# An antibody against a Rhodobacterales isochorismatase

A loop glutamate, reached by both the first and third heavy-chain CDRs of the starting antibody, marks this site on a vibriobactin-specific isochorismatase from Rhodobacterales. All structures and binding effects here are computed, and none is measured.

The target, possibly a single domain of the protein: MTGQLTLEIMRRDIAEALRMPPEEIADDNHLGDLGLDSVALMQLLMRWEELQPSIEPAHLYEAETLAEWWAIVQAGRA

The starting Fv: VH: EVQLVESGGGLVQPGGSLRLSCAASGFTFSDFNMHWVRQAPGKGLEWVARIRTVANIINYADSVKGRFTISADTSKNTAYLQMNSLRAEDTAVYYCARTVKLGIRLFILYWGQGTLVTVSS VL: DIQMTQSPSSLSASVGDRVTITCRASQDISKTFAWYQQKPGKAPKLLIYSVDNLLSGVPSRFSGSGSGTDFTLTISSLQPEDFATYYCQQNRTSRYTFGQGTKVEIK

Predicted structure:
């Protein structure tokens, strides 16, 4: 079944990991500049794969912005 | 192991077109960002374009935007650079390159041998 | 785009010399910065990432420092294989830019 993962779930999860309000995460911010580290990144990828098993974590690993992550998630649905 | 092999360079007249290829091996092509970086004879490095084949995410340097098109064929593990409206200042060795993630940031680690493009009348 | 300016453009040095190369970014790039080495006829090779992290296999005589706008590459005791051109690079944005290069030549 297609995933439960949405752009707003991803934004919320990133915001939680960074301890920021979701509205402060712009789609094109580099998440490392906002403070996302490698451990938090891997935890997010694992969580998102659990929510949407069709996700390939390797495809998301080199993306650096929420916009890029979302574009890759959407491409995997098509 | 990881290999990048450029081809398609040569002599072309101003206003002409040329297509470069970058055949990749030793890695899953769709997992990574692919780049073109050029170097004019006796000059420094200039980043040209990047593509992420998953979701077709593309960026260009201003100097080539509108004239060059980066693309890829994942079934052939090959990236391309279509160069149109070529100018003398496009004369350079063109490298294809691949990043790796080190920490939270991407760095170019793998480079091809380069292919020479000469734009001359 | 972020401009990267290297200094000097070239230098002459002897084996054993301490060599310092500087790079300045046109805006604050924190530590989103790398150094590359290129020998004639070869592709560039990554030496140092994120300002001061040596890539595996890079000799310890190489070191990097800086943050923000001013960055330095140091070779503590120059070896024959270190005669090359060195480039700085910013990776703050997806639109990478390189310095003009510093050629290190044998005196």
């Amino acid at each position: 079944m297609t995933g439960q993962l949405t752009l707003e779930i991803m934004r919320r999860d990133i915001a939680e990991a960074l301890r920021m309000p979701p509205e402060e995460i712009a789609d094109d911010n580099h998440l490392g500049d906002l403070g996302l580290d490698s451990v938090a990144l891997m935890q997010l990828l694992m969580r998102w794969e659990e929510l949407q098993p069709s996700i390939e974590p390797a495809h998301l690993y080199e993306a650096e912005t929420l916009a890029e992550w979302w574009a890759i998630v959407q491409a995997g649905r098509a | 192991e990881v290999q990048l092999v450029e081809s398609g360079g040569g002599l072309v007249q101003p206003g002409g077109s040329l297509r470069l290829s970058c055949a990749a091996s030793g890695f899953t092509f769709s997992d990574f960002n692919m780049h073109w970086v050029r170097q004019a004879p006796g000059k420094g490095l200039e980043w040209v374009a990047r593509i992420r084949t998953v979701a077709n995410i593309i960026n260009y340097a201003d100097s080539v935007k509108g004239r060059f098109t980066i693309s890829a064929d994942t079934s052939k593990n090959t990236a391309y650079l279509q160069m149109n409206s070529l100018r003398a200042e496009d004369t350079a060795v063109y490298y294809c390159a691949r990043t790796v993630k080190l920490g939270i940031r991407l760095f170019i680690l793998y480079w091809g041998q380069g292919t020479l493009v000469t734009v001359s009348s | 785009d972020i401009q990267m300016t290297q200094s000097p453009s070239s230098l002459s040095a002897s084996v054993g010399d301490r060599v310092t190369i500087t790079c300045r970014a046109s805006q604050d790039i924190s530590k989103t910065f790398a150094w590359y080495q290129q020998k004639p006829g070869k592709a560039p090779k990554l030496l140092i990432y994120s300002v001061d992290n040596l890539l595996s296999g890079v000799p310890s005589r190489f070191s990097g420092s800086g943050s923000g706008t001013d960055f330095t590459l140091t070779i503590s005791s120059l070896q024959p294989e270190d005669f090359a051109t060195y480039y700085c690079q910013q990776n703050r944005t997806s639109r990478y830019t390189f310095g003009q290069g510093t050629k290190v030549e044998i005196k």

HC and LC denote the antibody's heavy and light chains, numbered sequentially along each. Every step is compared with the working design, the best so far.

## CDR-H3 and the target's loops

Problem 1. How does HC Leu106Asn fare against the target?

Solution. About equally, by prediction, so leucine stays. Leucine packs against target Glu62 and Glu64. Asparagine keeps that packing and adds hydrogen bonds to Glu64 and the Glu62 backbone. Their value may be offset by the cost of pulling polar groups out of water.

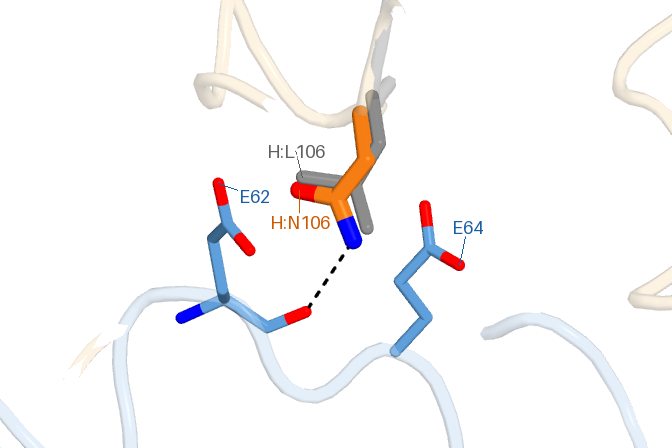
HC Leu106Asn, with the old side chain gray, the new one orange, and target Glu62 and Glu64 blue. Here and below, any dashes link polar atoms that lie close in one sampled model; only those that persist from model to model count as bonds in the text.

Problem 2. Briefly, what of HC Ile104Met and binding?

Solution. The substitution improves predicted binding and enters the working design. Both side chains rest against target Gly32, Leu36, Asp37 and Leu41. Since the partners are unchanged, the flexible, unbranched methionine may simply fit this partly hydrophobic patch better.

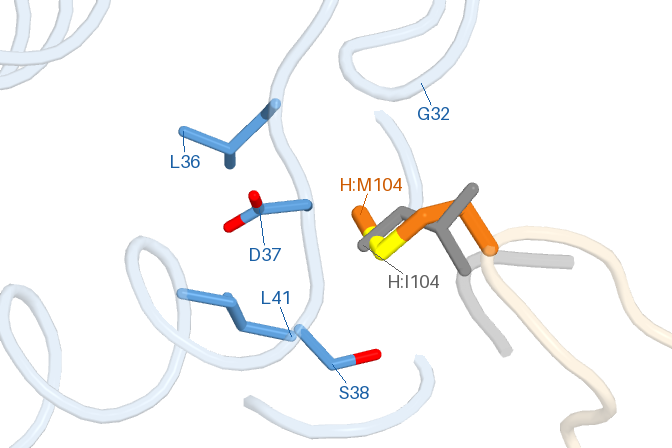
HC Ile104Met with target Gly32, Leu36, Asp37, Ser38 and Leu41.

## Around target Glu62

Problem 3. What does HC Phe32Val do to binding?

Solution. It greatly impairs modelled binding. The CDR-H1 phenylalanine lies against target Glu62, while valine makes no lasting contact, probably for lack of reach. Neighbouring contacts rearrange, and HC Asn33 loses its backbone hydrogen bond to Glu62.

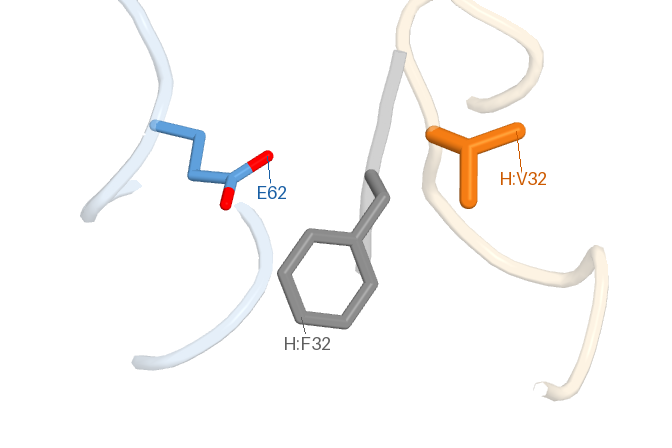
HC Phe32Val with target Glu62.

Problem 4. Is there any benefit from HC Leu106Tyr?

Solution. None: it is a large predicted liability. The complex cannot be modelled reliably, so contacts offer no explanation. The ring may be too bulky for leucine's place between target Glu62 and Glu64.

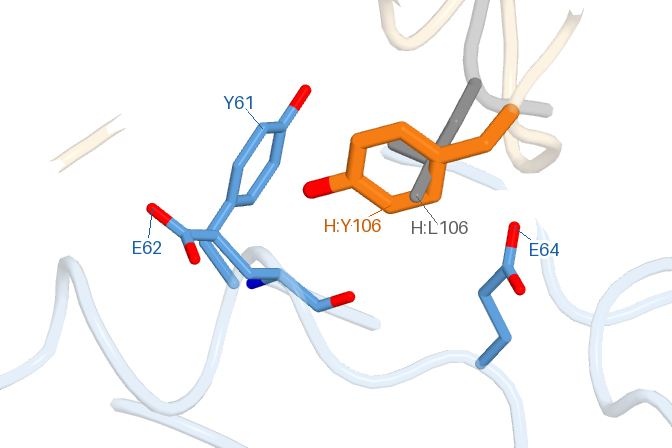
HC Leu106Tyr with target Tyr61, Glu62 and Glu64.

Problem 5. Suppose you might order HC Phe32Trp: should it bind better or worse?

Solution. Worse; expected binding drops. Tryptophan fails to keep phenylalanine's contact with target Glu62. Aromatic character alone is apparently insufficient, and the larger ring may fit poorly.

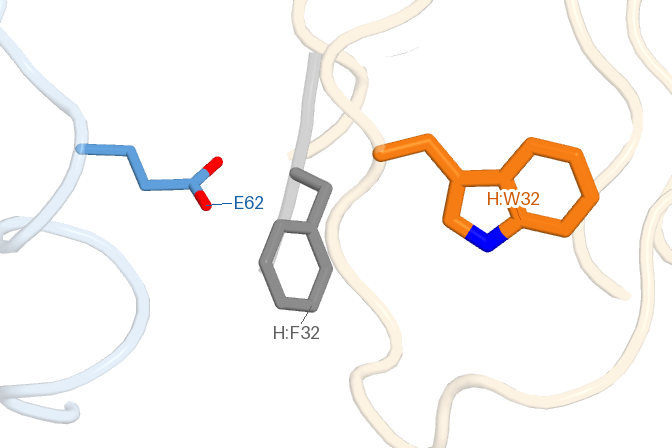
HC Phe32Trp with target Glu62.

Problem 6. How does HC Leu106Ile compare with the working design?

Solution. It fares worse in the prediction. Isoleucine still touches target Glu62 and Glu64 and adds Ala63, but hydrogen bonds shift elsewhere, and the one from HC Arg105 to target His30 disappears. Branching near the backbone may reposition the loop.

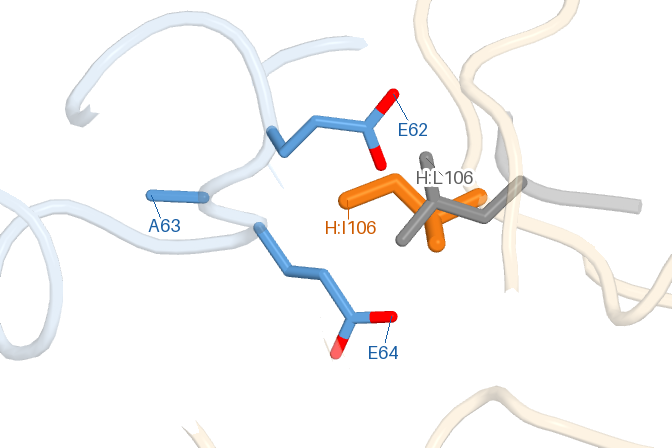
HC Leu106Ile with target Glu62, Ala63 and Glu64.

Problem 7. What is the effect of HC Lys101Arg?

Solution. Impairment, as computed. This CDR-H3 lysine leans on target Tyr61 and hydrogen-bonds to its backbone. Arginine does likewise and adds bonds to Glu62 and the Ala63 backbone, but HC Asp31 leaves target Ala58. The broader guanidinium may disturb the fit despite preserving the charge.

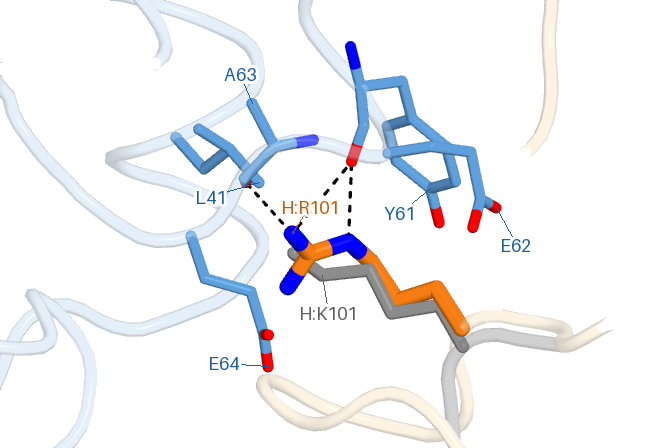
HC Lys101Arg with target Leu41, Tyr61, Glu62, Ala63 and Glu64.

Problem 8. How does HC Phe32Leu affect binding?

Solution. It weakens predicted binding. Leucine loses touch with target Glu62, and a new salt bridge from HC Arg98 to that glutamate does not make up the difference. A flat ring of modest size may suit this spot better than an aliphatic chain.

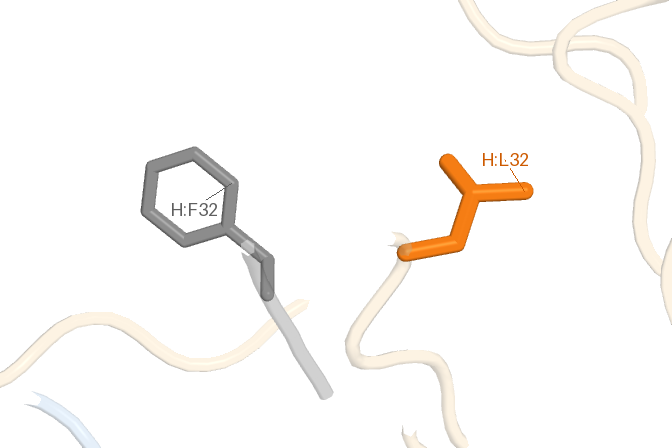
HC Phe32Leu, with the old binder overlaid on the new pose and no target residue near enough to draw.

## Beside target His30 and Asp33

Problem 9. Does HC Arg105Asn bring any advantage?

Solution. No benefit and no harm are predicted, so arginine stays. This CDR-H3 arginine packs against target His30, hydrogen-bonds to it and forms a salt bridge with Asp33. Asparagine gives up the bridge but bonds to His30 and Glu64, which may compensate.

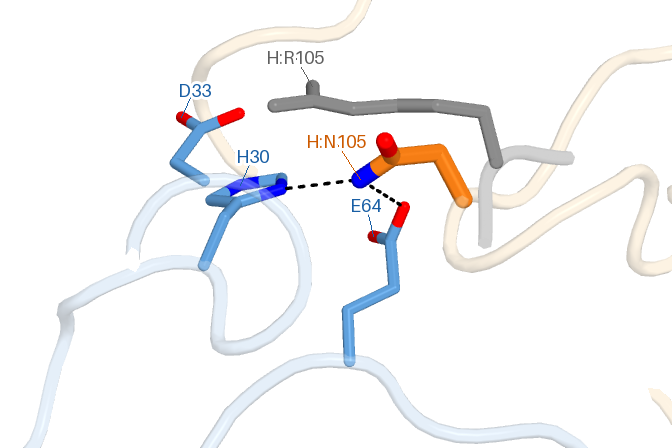
HC Arg105Asn with target His30, Asp33 and Glu64.

Problem 10. Would HC Arg105Phe be a better or worse variant to order?

Solution. Neither; modelled binding is about the same, and arginine again stays. Phenylalanine trades the polar bonds for packing against target His30 and Gly32. In this background, the salt bridge seems replaceable.

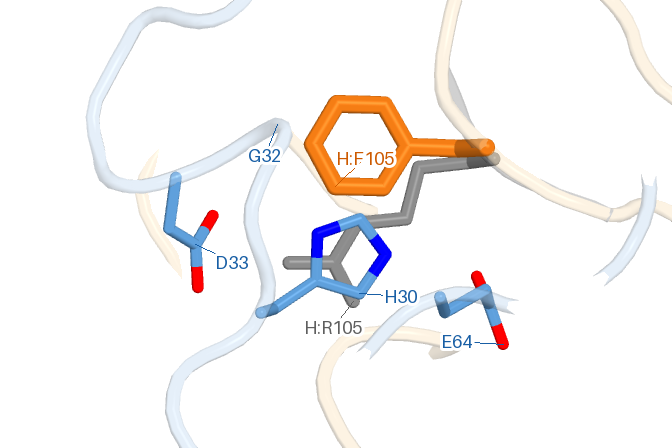
HC Arg105Phe with target His30, Gly32, Asp33 and Glu64.

## CDR-H2 and the target's terminal helix

Problem 11. How does HC Ala55Asp fare?

Solution. Far worse, by prediction. Alanine nestles against target Ala71 and Ile72, whereas the aspartate variant yields no dependable model. Placing a carboxylate on this nonpolar surface, near target Glu68, is plausibly costly.

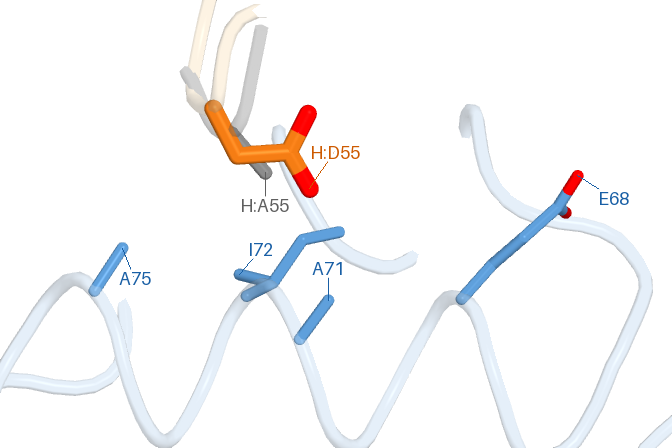
HC Ala55Asp with target Glu68, Ala71, Ile72 and Ala75.

## CDR-H1 and target Glu62

Problem 12. Briefly, what happens to binding with HC Phe32His?

Solution. It improves in the model, and histidine joins HC Met104 in the working design. Histidine packs against target Glu62 as phenylalanine does and also hydrogen-bonds to it, although the backbone bond from HC Asn33 is lost. A compact ring bearing a donor plausibly suits a carboxylate.

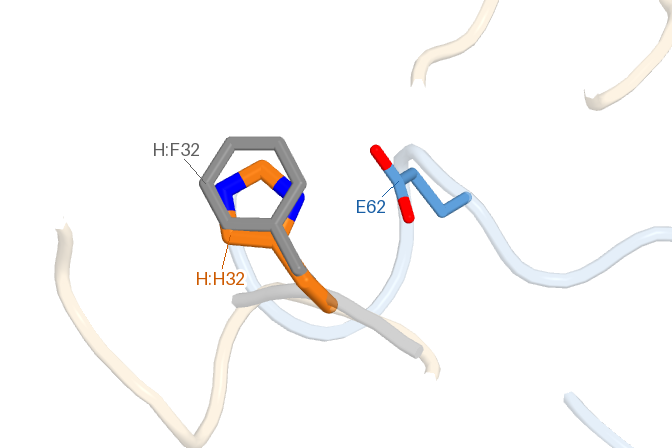
HC Phe32His with target Glu62.

## The CDR3 loops

Problem 13. What does HC Arg105Asn do with HC His32 present?

Solution. It impairs predicted binding. Asparagine bonds to target Glu64 but, unlike in step 9, not to His30, so both of arginine's partners are lost. A neutral substitution need not stay neutral when the background changes.

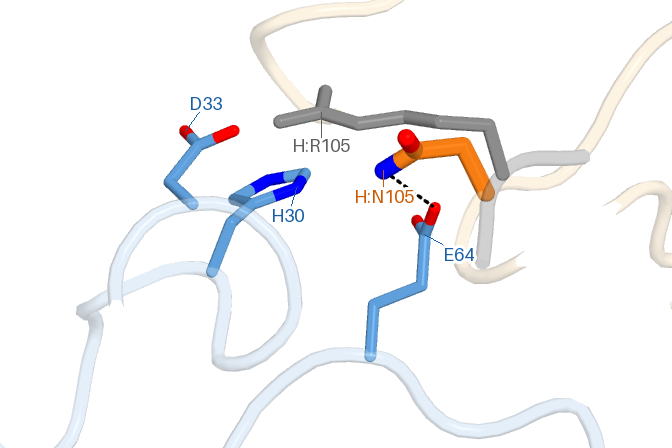
HC Arg105Asn with target His30, Asp33 and Glu64.

Problem 14. Is anything gained from HC Gly103Tyr?

Solution. No, it is a computed liability. Glycine only grazes target Ser38, and tyrosine finds no stable partner. The contacts explain little, though CDR-H3 may need glycine's backbone freedom here.

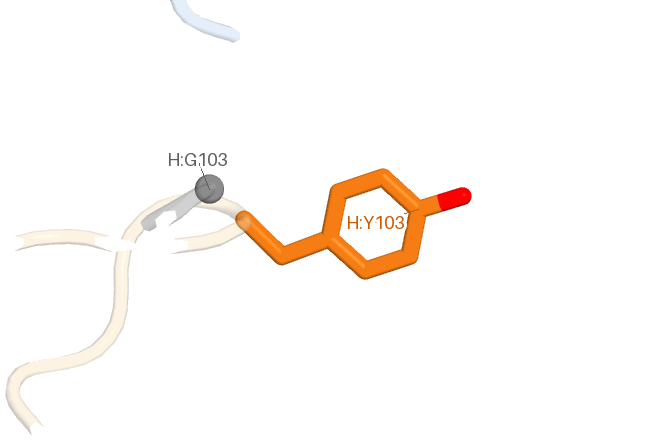
HC Gly103Tyr, with no target residue close enough to show.

Problem 15. If you order LC Asn91His, should you expect better or worse binding?

Solution. Worse; predicted binding falls. This CDR-L3 asparagine has no persistent target contact, while histidine hydrogen-bonds to target Glu64. However, heavy-chain contacts shift, and HC Arg105 loses its bond to target His30. The new bond may come at the expense of the surrounding fit.

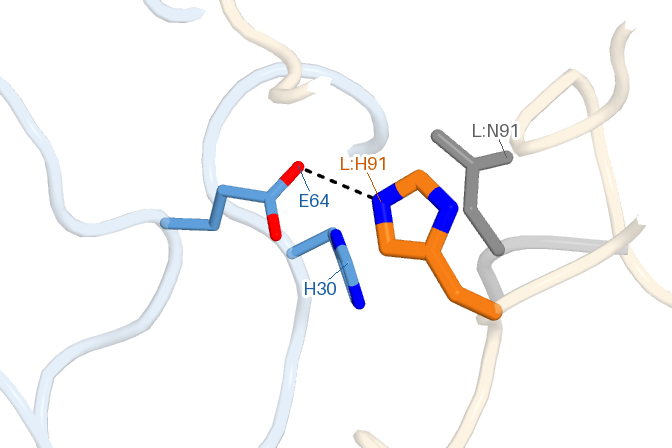
LC Asn91His near target His30 and Glu64, with the old binder overlaid on the new pose.

Problem 16. How does HC Arg105His stand against the working design?

Solution. It fares worse in the model. Histidine touches target Gly32 and hydrogen-bonds to Asp33, but gives up arginine's hold on His30 and its salt bridge. A shorter, mostly neutral side chain seems a poor replacement in this background.

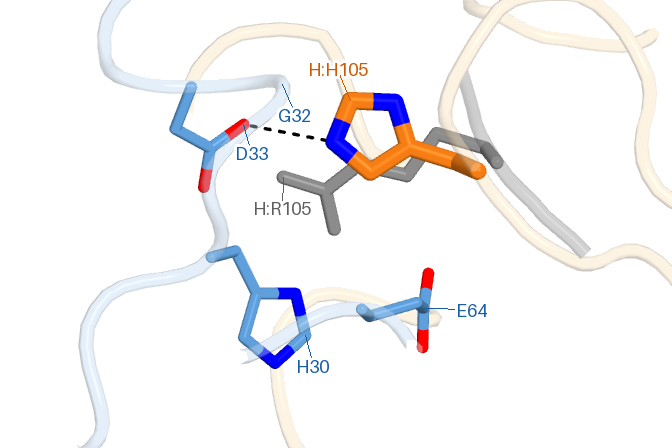
HC Arg105His with target His30, Gly32, Asp33 and Glu64.

## CDR-H2 and target His59

Problem 17. In short, what does HC Arg52Asn mean for binding?

Solution. A predicted loss. Arginine lies along target His59 and hydrogen-bonds to its backbone. Asparagine, probably too short for that, touches target Ile72 instead, while HC Val54 loses its own contact with Ile72.

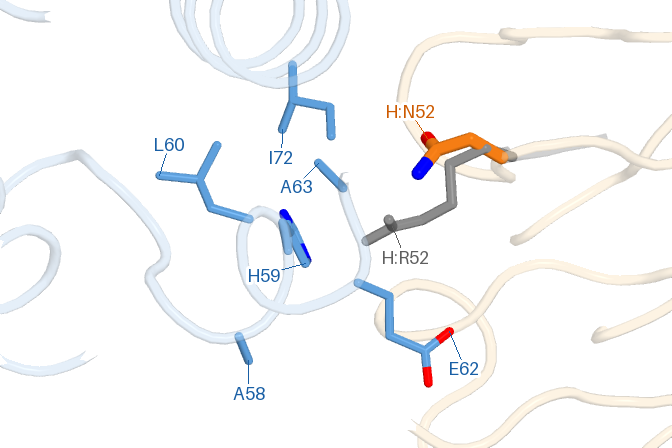
HC Arg52Asn with target Ala58, His59, Leu60, Glu62, Ala63 and Ile72.

## What this target wants

The best design carries HC Phe32His+Ile104Met. It is predicted to bind far better than the start, with moderate confidence in the modelled interface.

Its sequence: VH: EVQLVESGGGLVQPGGSLRLSCAASGFTFSDHNMHWVRQAPGKGLEWVARIRTVANIINYADSVKGRFTISADTSKNTAYLQMNSLRAEDTAVYYCARTVKLGMRLFILYWGQGTLVTVSS VL: DIQMTQSPSSLSASVGDRVTITCRASQDISKTFAWYQQKPGKAPKLLIYSVDNLLSGVPSRFSGSGSGTDFTLTISSLQPEDFATYYCQQNRTSRYTFGQGTKVEIK

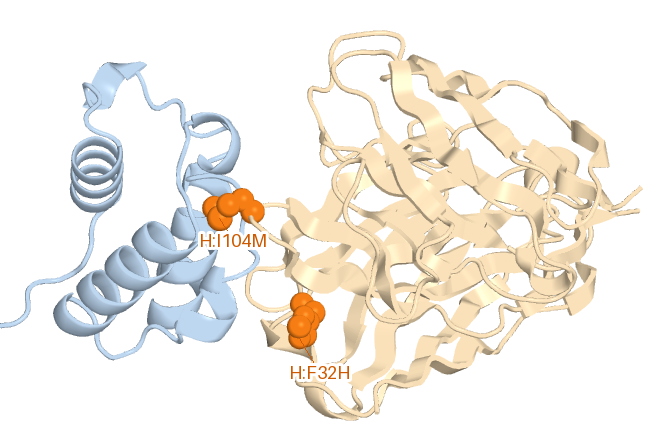
The final complex, with the target pale blue, the binder pale orange and the changed side chains as orange spheres.

The predictions favor a compact, hydrogen-bonding ring at HC 32 against target Glu62, and a flexible hydrophobic chain at HC 104 over target Leu36 and Leu41. They favor keeping HC Lys101 on target Tyr61, HC Arg52 on target His59, small nonpolar HC Ala55 against target Ala71 and Ile72, and glycine at HC 103.

With HC His32 present, arginine is the preferred residue tested at HC 105, spanning target His30 and Asp33. Leucine suits HC 106, where asparagine is comparable in the starting background. Salt bridges from HC Arg50 to target Glu68 and from LC Arg92 to target Asp33 persist, but are untested.

The predictions argue most strongly against valine at HC 32, tyrosine at HC 106 and aspartate at HC 55. They also discourage judging by added hydrogen bonds alone: HC Lys101Arg and LC Asn91His both make new ones, yet lower modelled binding.